# Minibinder design review: Acidilobus inosine/xanthosine triphosphatase

The target is inosine/xanthosine triphosphatase from Acidilobus.

Target sequence: MAEGPCLDVALGSQNPVKVDGVREAFEAFYGCATVIPVSVSGLPPQPVGLEQTRRLAILRASRALEAARAHVGVGVESGMFKVDSAWYVTTIACVMKGGKVACGASPAFEVPEDLARESMSSELDRAVEARYGIRDIGSREGIIGLMTKGIVVRKDLVRWASLMALAGLNGLPRAP

Starting minibinder: SEKDALINEDDQKFVKDLVKELLGKPEYLTEKERRILERVKRKIERNPKDLTQEDLFAVLDVAFSVFGEMVKRKEERRFQ

The two are predicted to dock like this:
């Protein structure tokens, strides 16, 4: 059965920034996308390490597809990882379609070590909210928005991660 | 190495809850996957503070397989 021109995308989050970023990425590839937000509970509050972050994004995508009538599932997770003594944050998006999974990551950015340490027990977003007296940073411009004074916002990172996942899902063209 | 690193209390709770959920879906488990979950369950019963990153990854990998199979069977019913 042919679907209409819009692709239905189940997203394992209700965060509006994730909804908007994912929708924009899918629209760029497919022209039209309807994002169906799915609440996913019981996940660890702060992913640490790229392997854990990717696996949790896949879990979110899987729960979204299980809960909603869609052929494509997406999970988005932000996680911290260490390179030598420096802590970085990246956003990983994973797309599940037809039994295939592909993931992508946003540009990473470094965070101060003291903030990273505080975030191990209380999530990065909550640590920033507490320190700066800001509400709902993760549903708005994000920590990156604060650090860049609005030049890059969290939606941009979600969109880039989603675009990279879709690049992986489509793969390289066949050789001539 | 990093896979041998202990996980924090939030991750311990997550693993415990996820293992319970996956064992409740035996029709989607291979025998190998069931044995992995039972091994982790026994480790939790002895002392959840002994859970490692490897345990977390193993359970997450089983979850991916289980939920992927659930989605696959749901899709097959959709197209009947």
């Amino acid at each position: 059965m042919a679907e209409g021109p819009c692709l239905d995308v189940a997203l394992g989050s209700q965060n509006p920034v994730k909804v908007d970023g994912v929708r924009e990425a899918f629209e760029a590839f497919y022209g039209c996308a309807t994002v169906i937000p799915v609440s996913v509970s019981g996940l660890p509050p702060q992913p640490v390490g790229l392997e854990q972050t990717r696996r949790l994004a896949i879990l979110r995508a899987s729960r979204a597809l299980e809960a909603a009538r869609a052929h494509v599932g997406v999970g988005v997770e932000s996680g911290m990882f260490k390179v030598d003594s420096a802590w970085y944050v990246t956003t990983i998006a994973c797309v599940m379609k037809g039994g295939k999974v592909a993931c992508g990551a946003s540009p990473a950015f470094e965070v101060p070590e003291d903030l990273a340490r505080e975030s191990m027990s209380s999530e990065l977003d909550r640590a920033v909210e507490a320190r700066y007296g800001i509400r709902d940073i993760g549903s708005r411009e994000g920590i990156i928005g604060l650090m860049t004074k609005g030049i890059v916002v969290r939606k941009d990172l979600v969109r880039w991660a989603s675009l990279m996942a879709l690049a992986g899902l489509n793969g390289l063209p066949r050789a001539p | 190495s990093e896979k041998d690193a202990l996980i924090n209390e939030d991750d311990q709770k997550f693993v415990k809850d996820l293992v319970k959920e996956l064992l409740g879906k035996p029709e989607y488990l291979t025998e190998k996957e069931r044995r992995i979950l039972e091994r982790v369950k026994r480790k939790i019963e002895r002392n959840p503070k002994d859970l490692t990153q490897e345990d977390l990854f193993a359970v997450l990998d089983v979850a991916f397989s289980v939920f992927g199979e659930m989605v696959k069977r749901k899709e097959e019913r959709r197209f009947q």

All structures here are computer models, and every effect on binding is predicted from them rather than measured.

## Binder helix 3 near target Leu65 and Glu66

It would seem from the model that p.Val71Ile leaves affinity for the target much higher than in the starting design. Binder Val71, on helix 3, rests against target Leu65 and Glu66. Isoleucine keeps both and also reaches Met96 on a target strand, so its extra carbon probably fills spare hydrophobic space. This mutant becomes the parent, the design on which further mutations are made and judged.

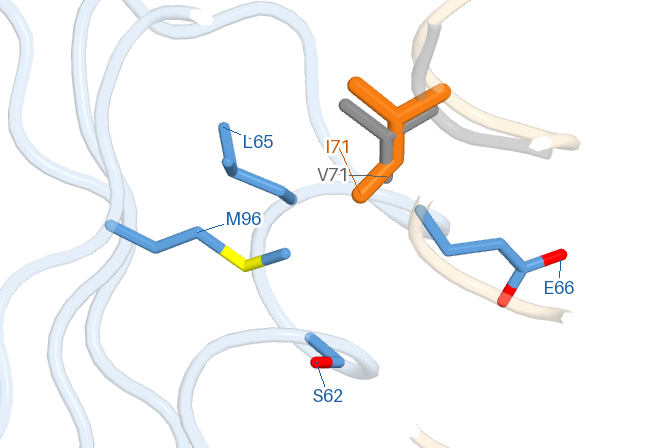
The p.Val71Ile site, with the old side chain in gray, the new one in orange, and target Ser62, Leu65, Glu66 and Met96 in blue. Dashes in these pictures mark polar contacts in a single prediction; a bond that most other predictions lack is treated as absent in the text.

The modelled complex bearing p.Lys74Trp is likely far looser than the parent's. Binder Lys74, a turn further along helix 3, donates a hydrogen bond to the backbone of target Glu66. A rigid indole may be unable to stand in for an amine on a flexible arm, though the mutant has no reliable placement to confirm this. Lys74 stays.

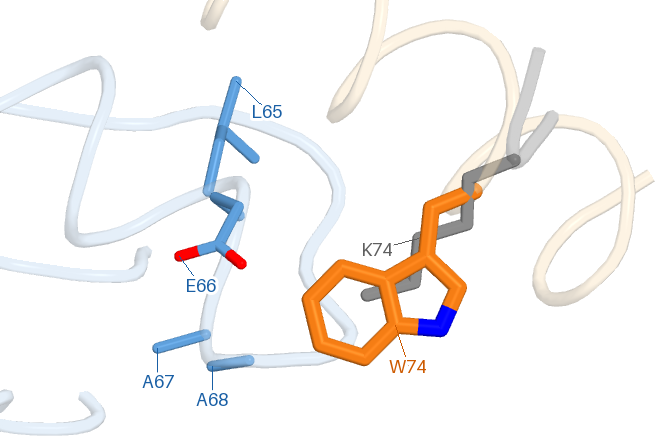
The p.Lys74Trp mutant laid onto the parent's pose, beside target Leu65, Glu66, Ala67 and Ala68.

On this prediction, p.Ile71Tyr would make binding much weaker. The parent's isoleucine fits against target Leu65, Glu66 and Met96, whereas the mutant cannot be positioned with confidence. A site that takes valine and prefers isoleucine is plausibly too cramped for a phenol ring, and Ile71 is kept.

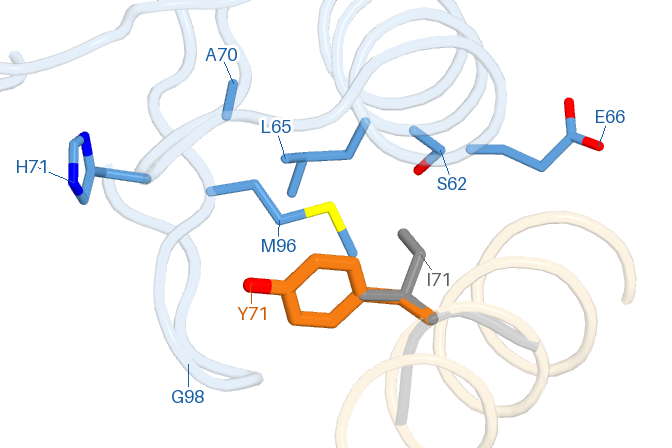
The p.Ile71Tyr mutant overlaid on the parent's pose, with target residues including Leu65, Glu66 and Met96.

## Binder helix 3 around target Gln52

The binder bearing p.Leu56Met is predicted to stick to the target better than the parent. Binder Leu56 touches only target Gln52; methionine also reaches target Leu56, and nearby binder Leu60 gains contact with target Leu59. The flexible, unbranched side chain may let the two helices settle together more closely. Met56 is carried forward alongside Ile71.

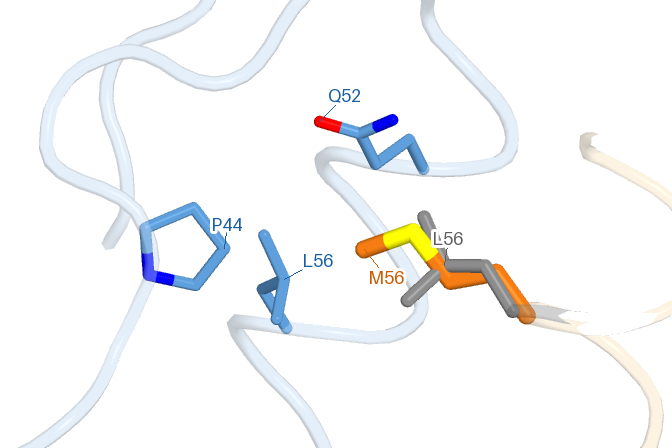
The p.Leu56Met site with target Pro44, Gln52 and Leu56.

As a variant of this new parent, p.Met56Tyr is computed to be a far weaker binder. Tyrosine keeps target Gln52 but loses target Leu56, and binder Leu60 parts from target Leu56 and Leu59. Binder Phe64 trades target Val101 for Arg55 and Leu59, while binder Lys74 gains a hydrogen bond to the backbone of target Ala68. Such distant changes suggest that the ring shifts the whole helix. The parent keeps Met56.

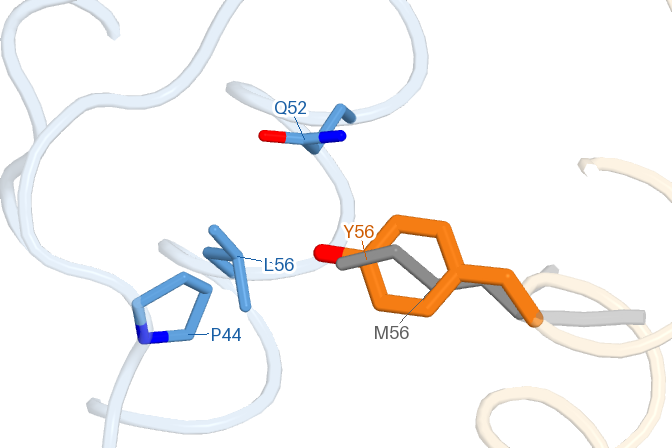
The p.Met56Tyr site with target Pro44, Gln52 and Leu56.

It would seem that p.Phe57Thr leaves predicted affinity much lower. Binder Phe57 lies across target Glu51, Gln52 and Arg55, polar residues whose carbon stems can still support a ring. The mutant yields no trustworthy arrangement, but threonine is presumably too short to cover that surface, and it is also less suited to a helix. Phe57 remains.

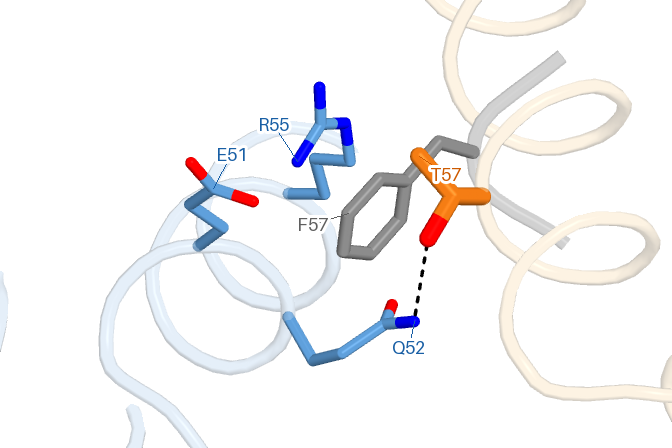
The p.Phe57Thr site with target Glu51, Gln52 and Arg55.

## The surface around target Leu59

With p.Phe14Tyr, the complex is expected to be far looser than with the parent. Binder Phe14, on helix 1, sits between Leu43 and Pro44 of a target loop and Leu56 and Leu59 of the target helix. No dependable bound structure emerges for tyrosine. Its only addition is a hydroxyl, which may be costly to bury among nonpolar neighbours, and the mutation is dropped.

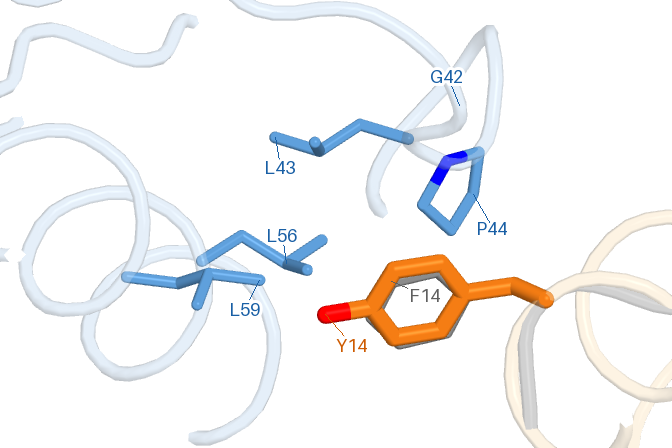
The p.Phe14Tyr mutant laid onto the parent's pose, among target Gly42, Leu43, Pro44, Leu56 and Leu59.

On this prediction, p.Phe67Ala would weaken binding greatly. Binder Phe67, on helix 3, covers target Leu59, Ser62 and Arg63, and without the ring the binder's position is uncertain. Alanine suits a helix well, so lost packing is the likelier cause. The parent is unchanged.

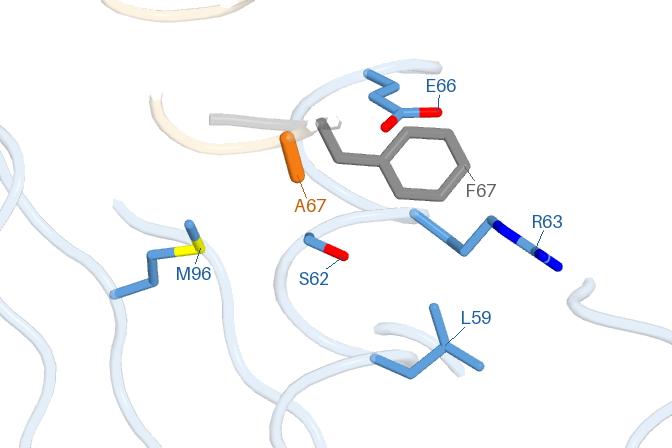
The p.Phe67Ala site with target Leu59, Ser62, Arg63, Glu66 and Met96.

The binder bearing p.Leu60Ile is predicted to hold the target far less well than the parent. Binder Leu60, also on helix 3, nestles against target Arg55, Leu56 and Leu59; the mutant finds no convincing fit. The two side chains are the same size, which points to shape: branching next to the backbone may crowd this site. Leu60 is retained.

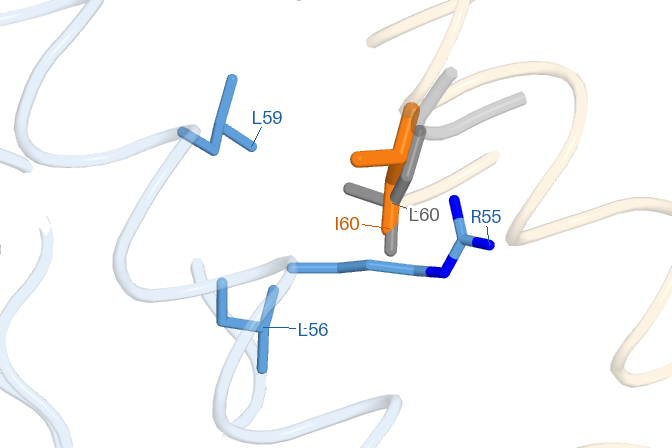
The p.Leu60Ile site with target Arg55, Leu56 and Leu59.

As a variant of the parent, p.Phe67Tyr is modelled as a stronger binder. The ring keeps target Leu59, Ser62 and Arg63 and now extends to Glu66. Binder Ile71 also regains its contact with target Met96, which is absent from the parent's model. These surroundings are more polar than those of binder Phe14, which may be why the same hydroxyl is welcome here. Tyr67 joins Met56 and Ile71 in the parent.

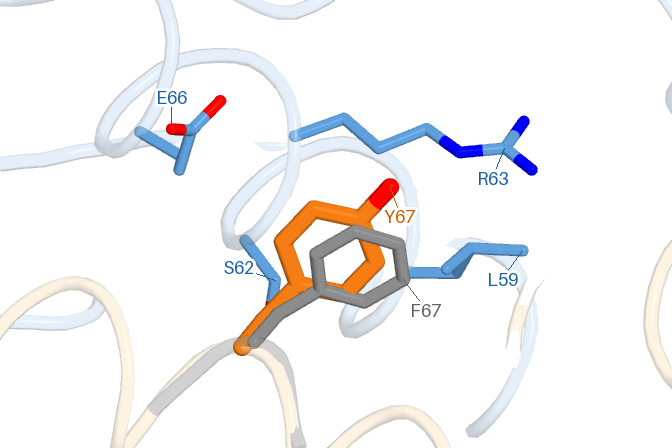
The p.Phe67Tyr site with target Leu59, Ser62, Arg63 and Glu66.

It would seem that p.Phe14Thr leaves computed affinity lower. Threonine keeps target Pro44 and hydrogen-bonds to the backbone of target Gly42, but gives up the ring's contacts with target Leu43, Leu56 and Leu59. Binder Asp11 gains a hydrogen bond to target Gln52, and binder Leu18 meets target Leu59 as binder Leu60 leaves it. These gains apparently fail to repay the lost hydrophobic burial, so Phe14 stays.

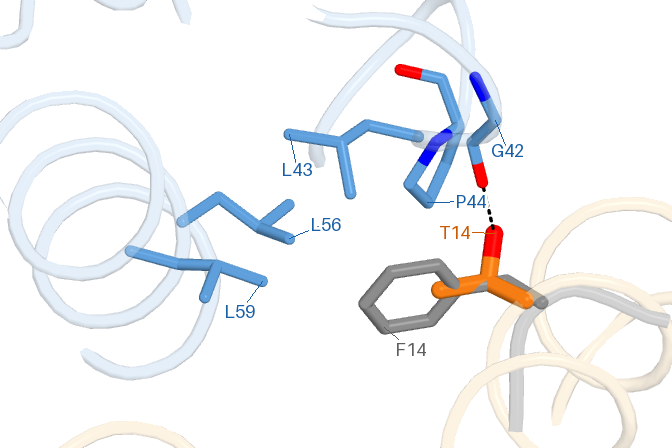
The p.Phe14Thr site with target Gly42, Leu43, Pro44, Leu56 and Leu59.

## Target Arg55 and Arg63

The modelled complex bearing p.Leu60Glu is likely about as tight as the parent's. Glutamate loses leucine's contacts with target Leu56 and Leu59, but still lies along target Arg55, forms a salt bridge with it and hydrogen-bonds to target Gln52. The backbone of binder Phe57 also bonds to that arginine. Binder Phe64 moves from target Met96 and Val101 to Arg55 and Leu59, and binder Ile71 loses target Met96. Polar gains seem to balance nonpolar losses, and the parent keeps Leu60.

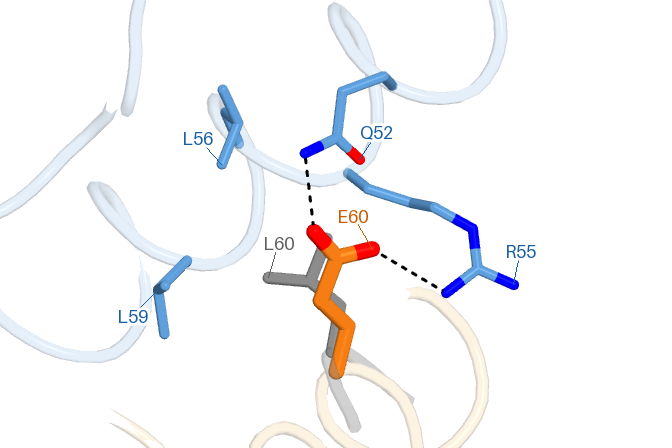
The p.Leu60Glu site with target Gln52, Arg55, Leu56 and Leu59.

On this prediction, p.Glu21Asp would make binding much weaker. Binder Glu21 reaches from helix 1 to form a salt bridge with target Arg63, while the mutant has no well-defined binding mode. Aspartate carries the same charge on a chain one carbon shorter, so reach may be what matters. Glu21 is kept.

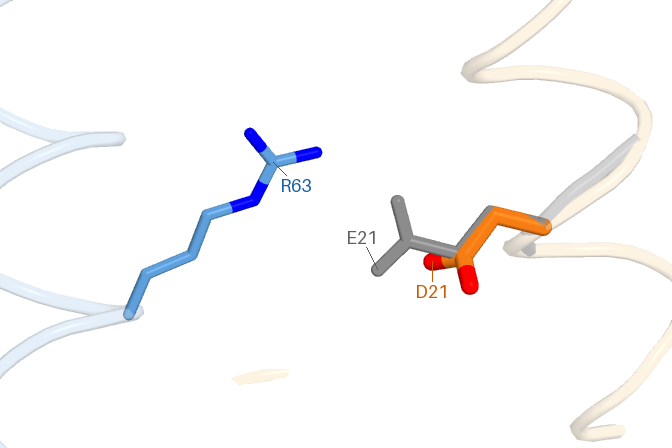
The p.Glu21Asp mutant overlaid on the parent's pose, with target Arg63.

The binder bearing p.Tyr67Asn is expected to stick far worse than the parent. Binder Tyr67 spans target Leu59, Ser62, Arg63 and Glu66, whereas asparagine's contacts cannot be assigned reliably. As with alanine, a small side chain probably leaves this patch uncovered, and polarity alone does not appear to compensate. The mutation is set aside.

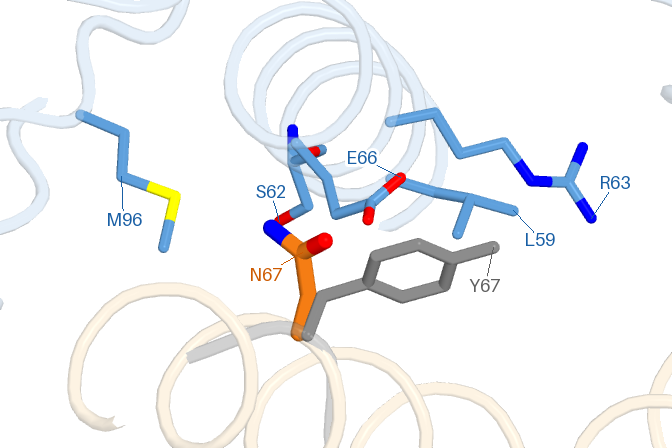
The p.Tyr67Asn mutant laid onto the parent's pose, with target Leu59, Ser62, Arg63, Glu66 and Met96.

As a variant of the parent, p.Tyr67Arg is also predicted to be a far weaker binder, again with no credible placement. Arginine is long and could in principle pair with target Glu66, but it lacks an aromatic ring and would bring positive charge near target Arg63. Either could explain the result. Tyr67 remains.

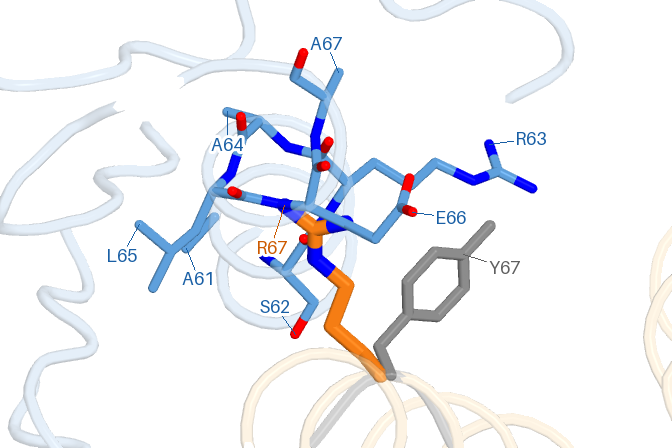
The p.Tyr67Arg mutant overlaid on the parent's pose, along target Ala61 to Ala67.

## The target's Pro45 loop and neighbouring helix

It would seem that p.Asp10Asn leaves predicted affinity about where it was. Both side chains, on binder helix 1, lean on target Pro45, suggesting that this contact does not need a charge. Binder Ile71 loses target Met96 without evident cost. With no clear gain, the parent keeps Asp10.

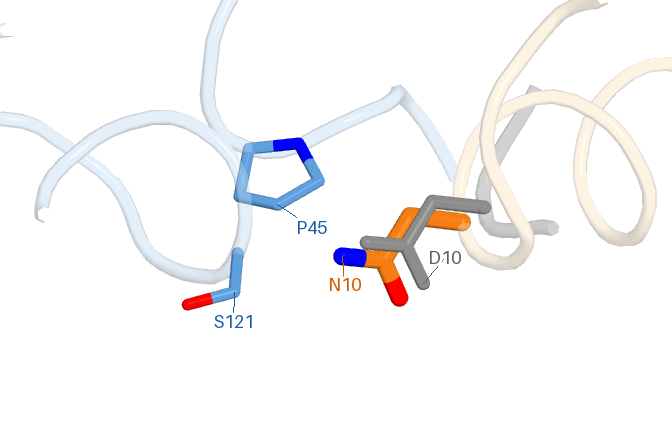
The p.Asp10Asn site with target Pro45 and Ser121.

The computed complex bearing p.Leu60Trp is likely far looser than the parent's. Leucine fits against target Arg55, Leu56 and Leu59, but the tryptophan mutant cannot be seated with any certainty. Its indole is probably too bulky for a space that accepts leucine or glutamate, and Leu60 stays.

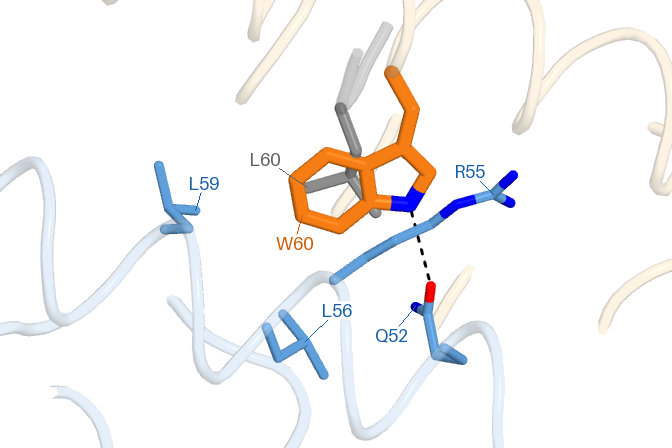
The p.Leu60Trp site with target Gln52, Arg55, Leu56 and Leu59.

## The whole interface

The best design in the series combines p.Leu56Met, p.Phe67Tyr and p.Val71Ile. Its interface is confidently modelled, and it is predicted to bind far better than the start.

Final sequence: SEKDALINEDDQKFVKDLVKELLGKPEYLTEKERRILERVKRKIERNPKDLTQEDMFAVLDVAFSVYGEMIKRKEERRFQ

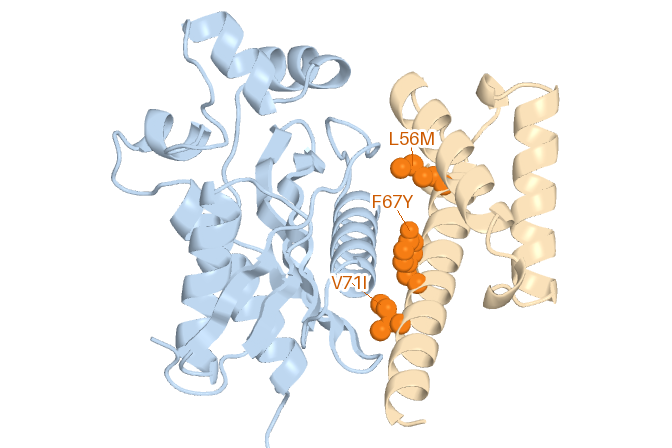
The final complex, with the target in pale blue, the binder in pale orange, and binder Met56, Tyr67 and Ile71 as orange spheres.

The predictions favor a binder that covers the target helix from Glu51 to Glu66 with rings at binder positions 14, 57 and 67. Phenylalanine is preferred at 14 and 57, and tyrosine in the more polar setting of 67. Between and beyond the rings on helix 3, they favor flexible methionine at 56 and compact isoleucine at 71, although the extra contacts of these residues vary between models, and Met56 touches only target Gln52 in the final one. Binder position 60 appears to need a medium side chain with no branch next to the backbone, either leucine for packing or glutamate for pairing with target Arg55.

Among polar contacts, the predictions favor keeping binder Glu21 opposite target Arg63, and binder Lys74 at the backbone of target Glu66; binder position 10 accepts aspartate or asparagine. Binder Asp61 pairs with target Arg55, binder Phe64 rests on target Ile58, Met96 and Val101, and binder Met70 meets target Glu66, but no mutant tests these positions. The binder changes that the models disfavor are large rings at 56, 60, 71 or 74, small residues in place of the existing rings, arginine at 67, tyrosine at 14, isoleucine at 60 and a shorter acid at 21.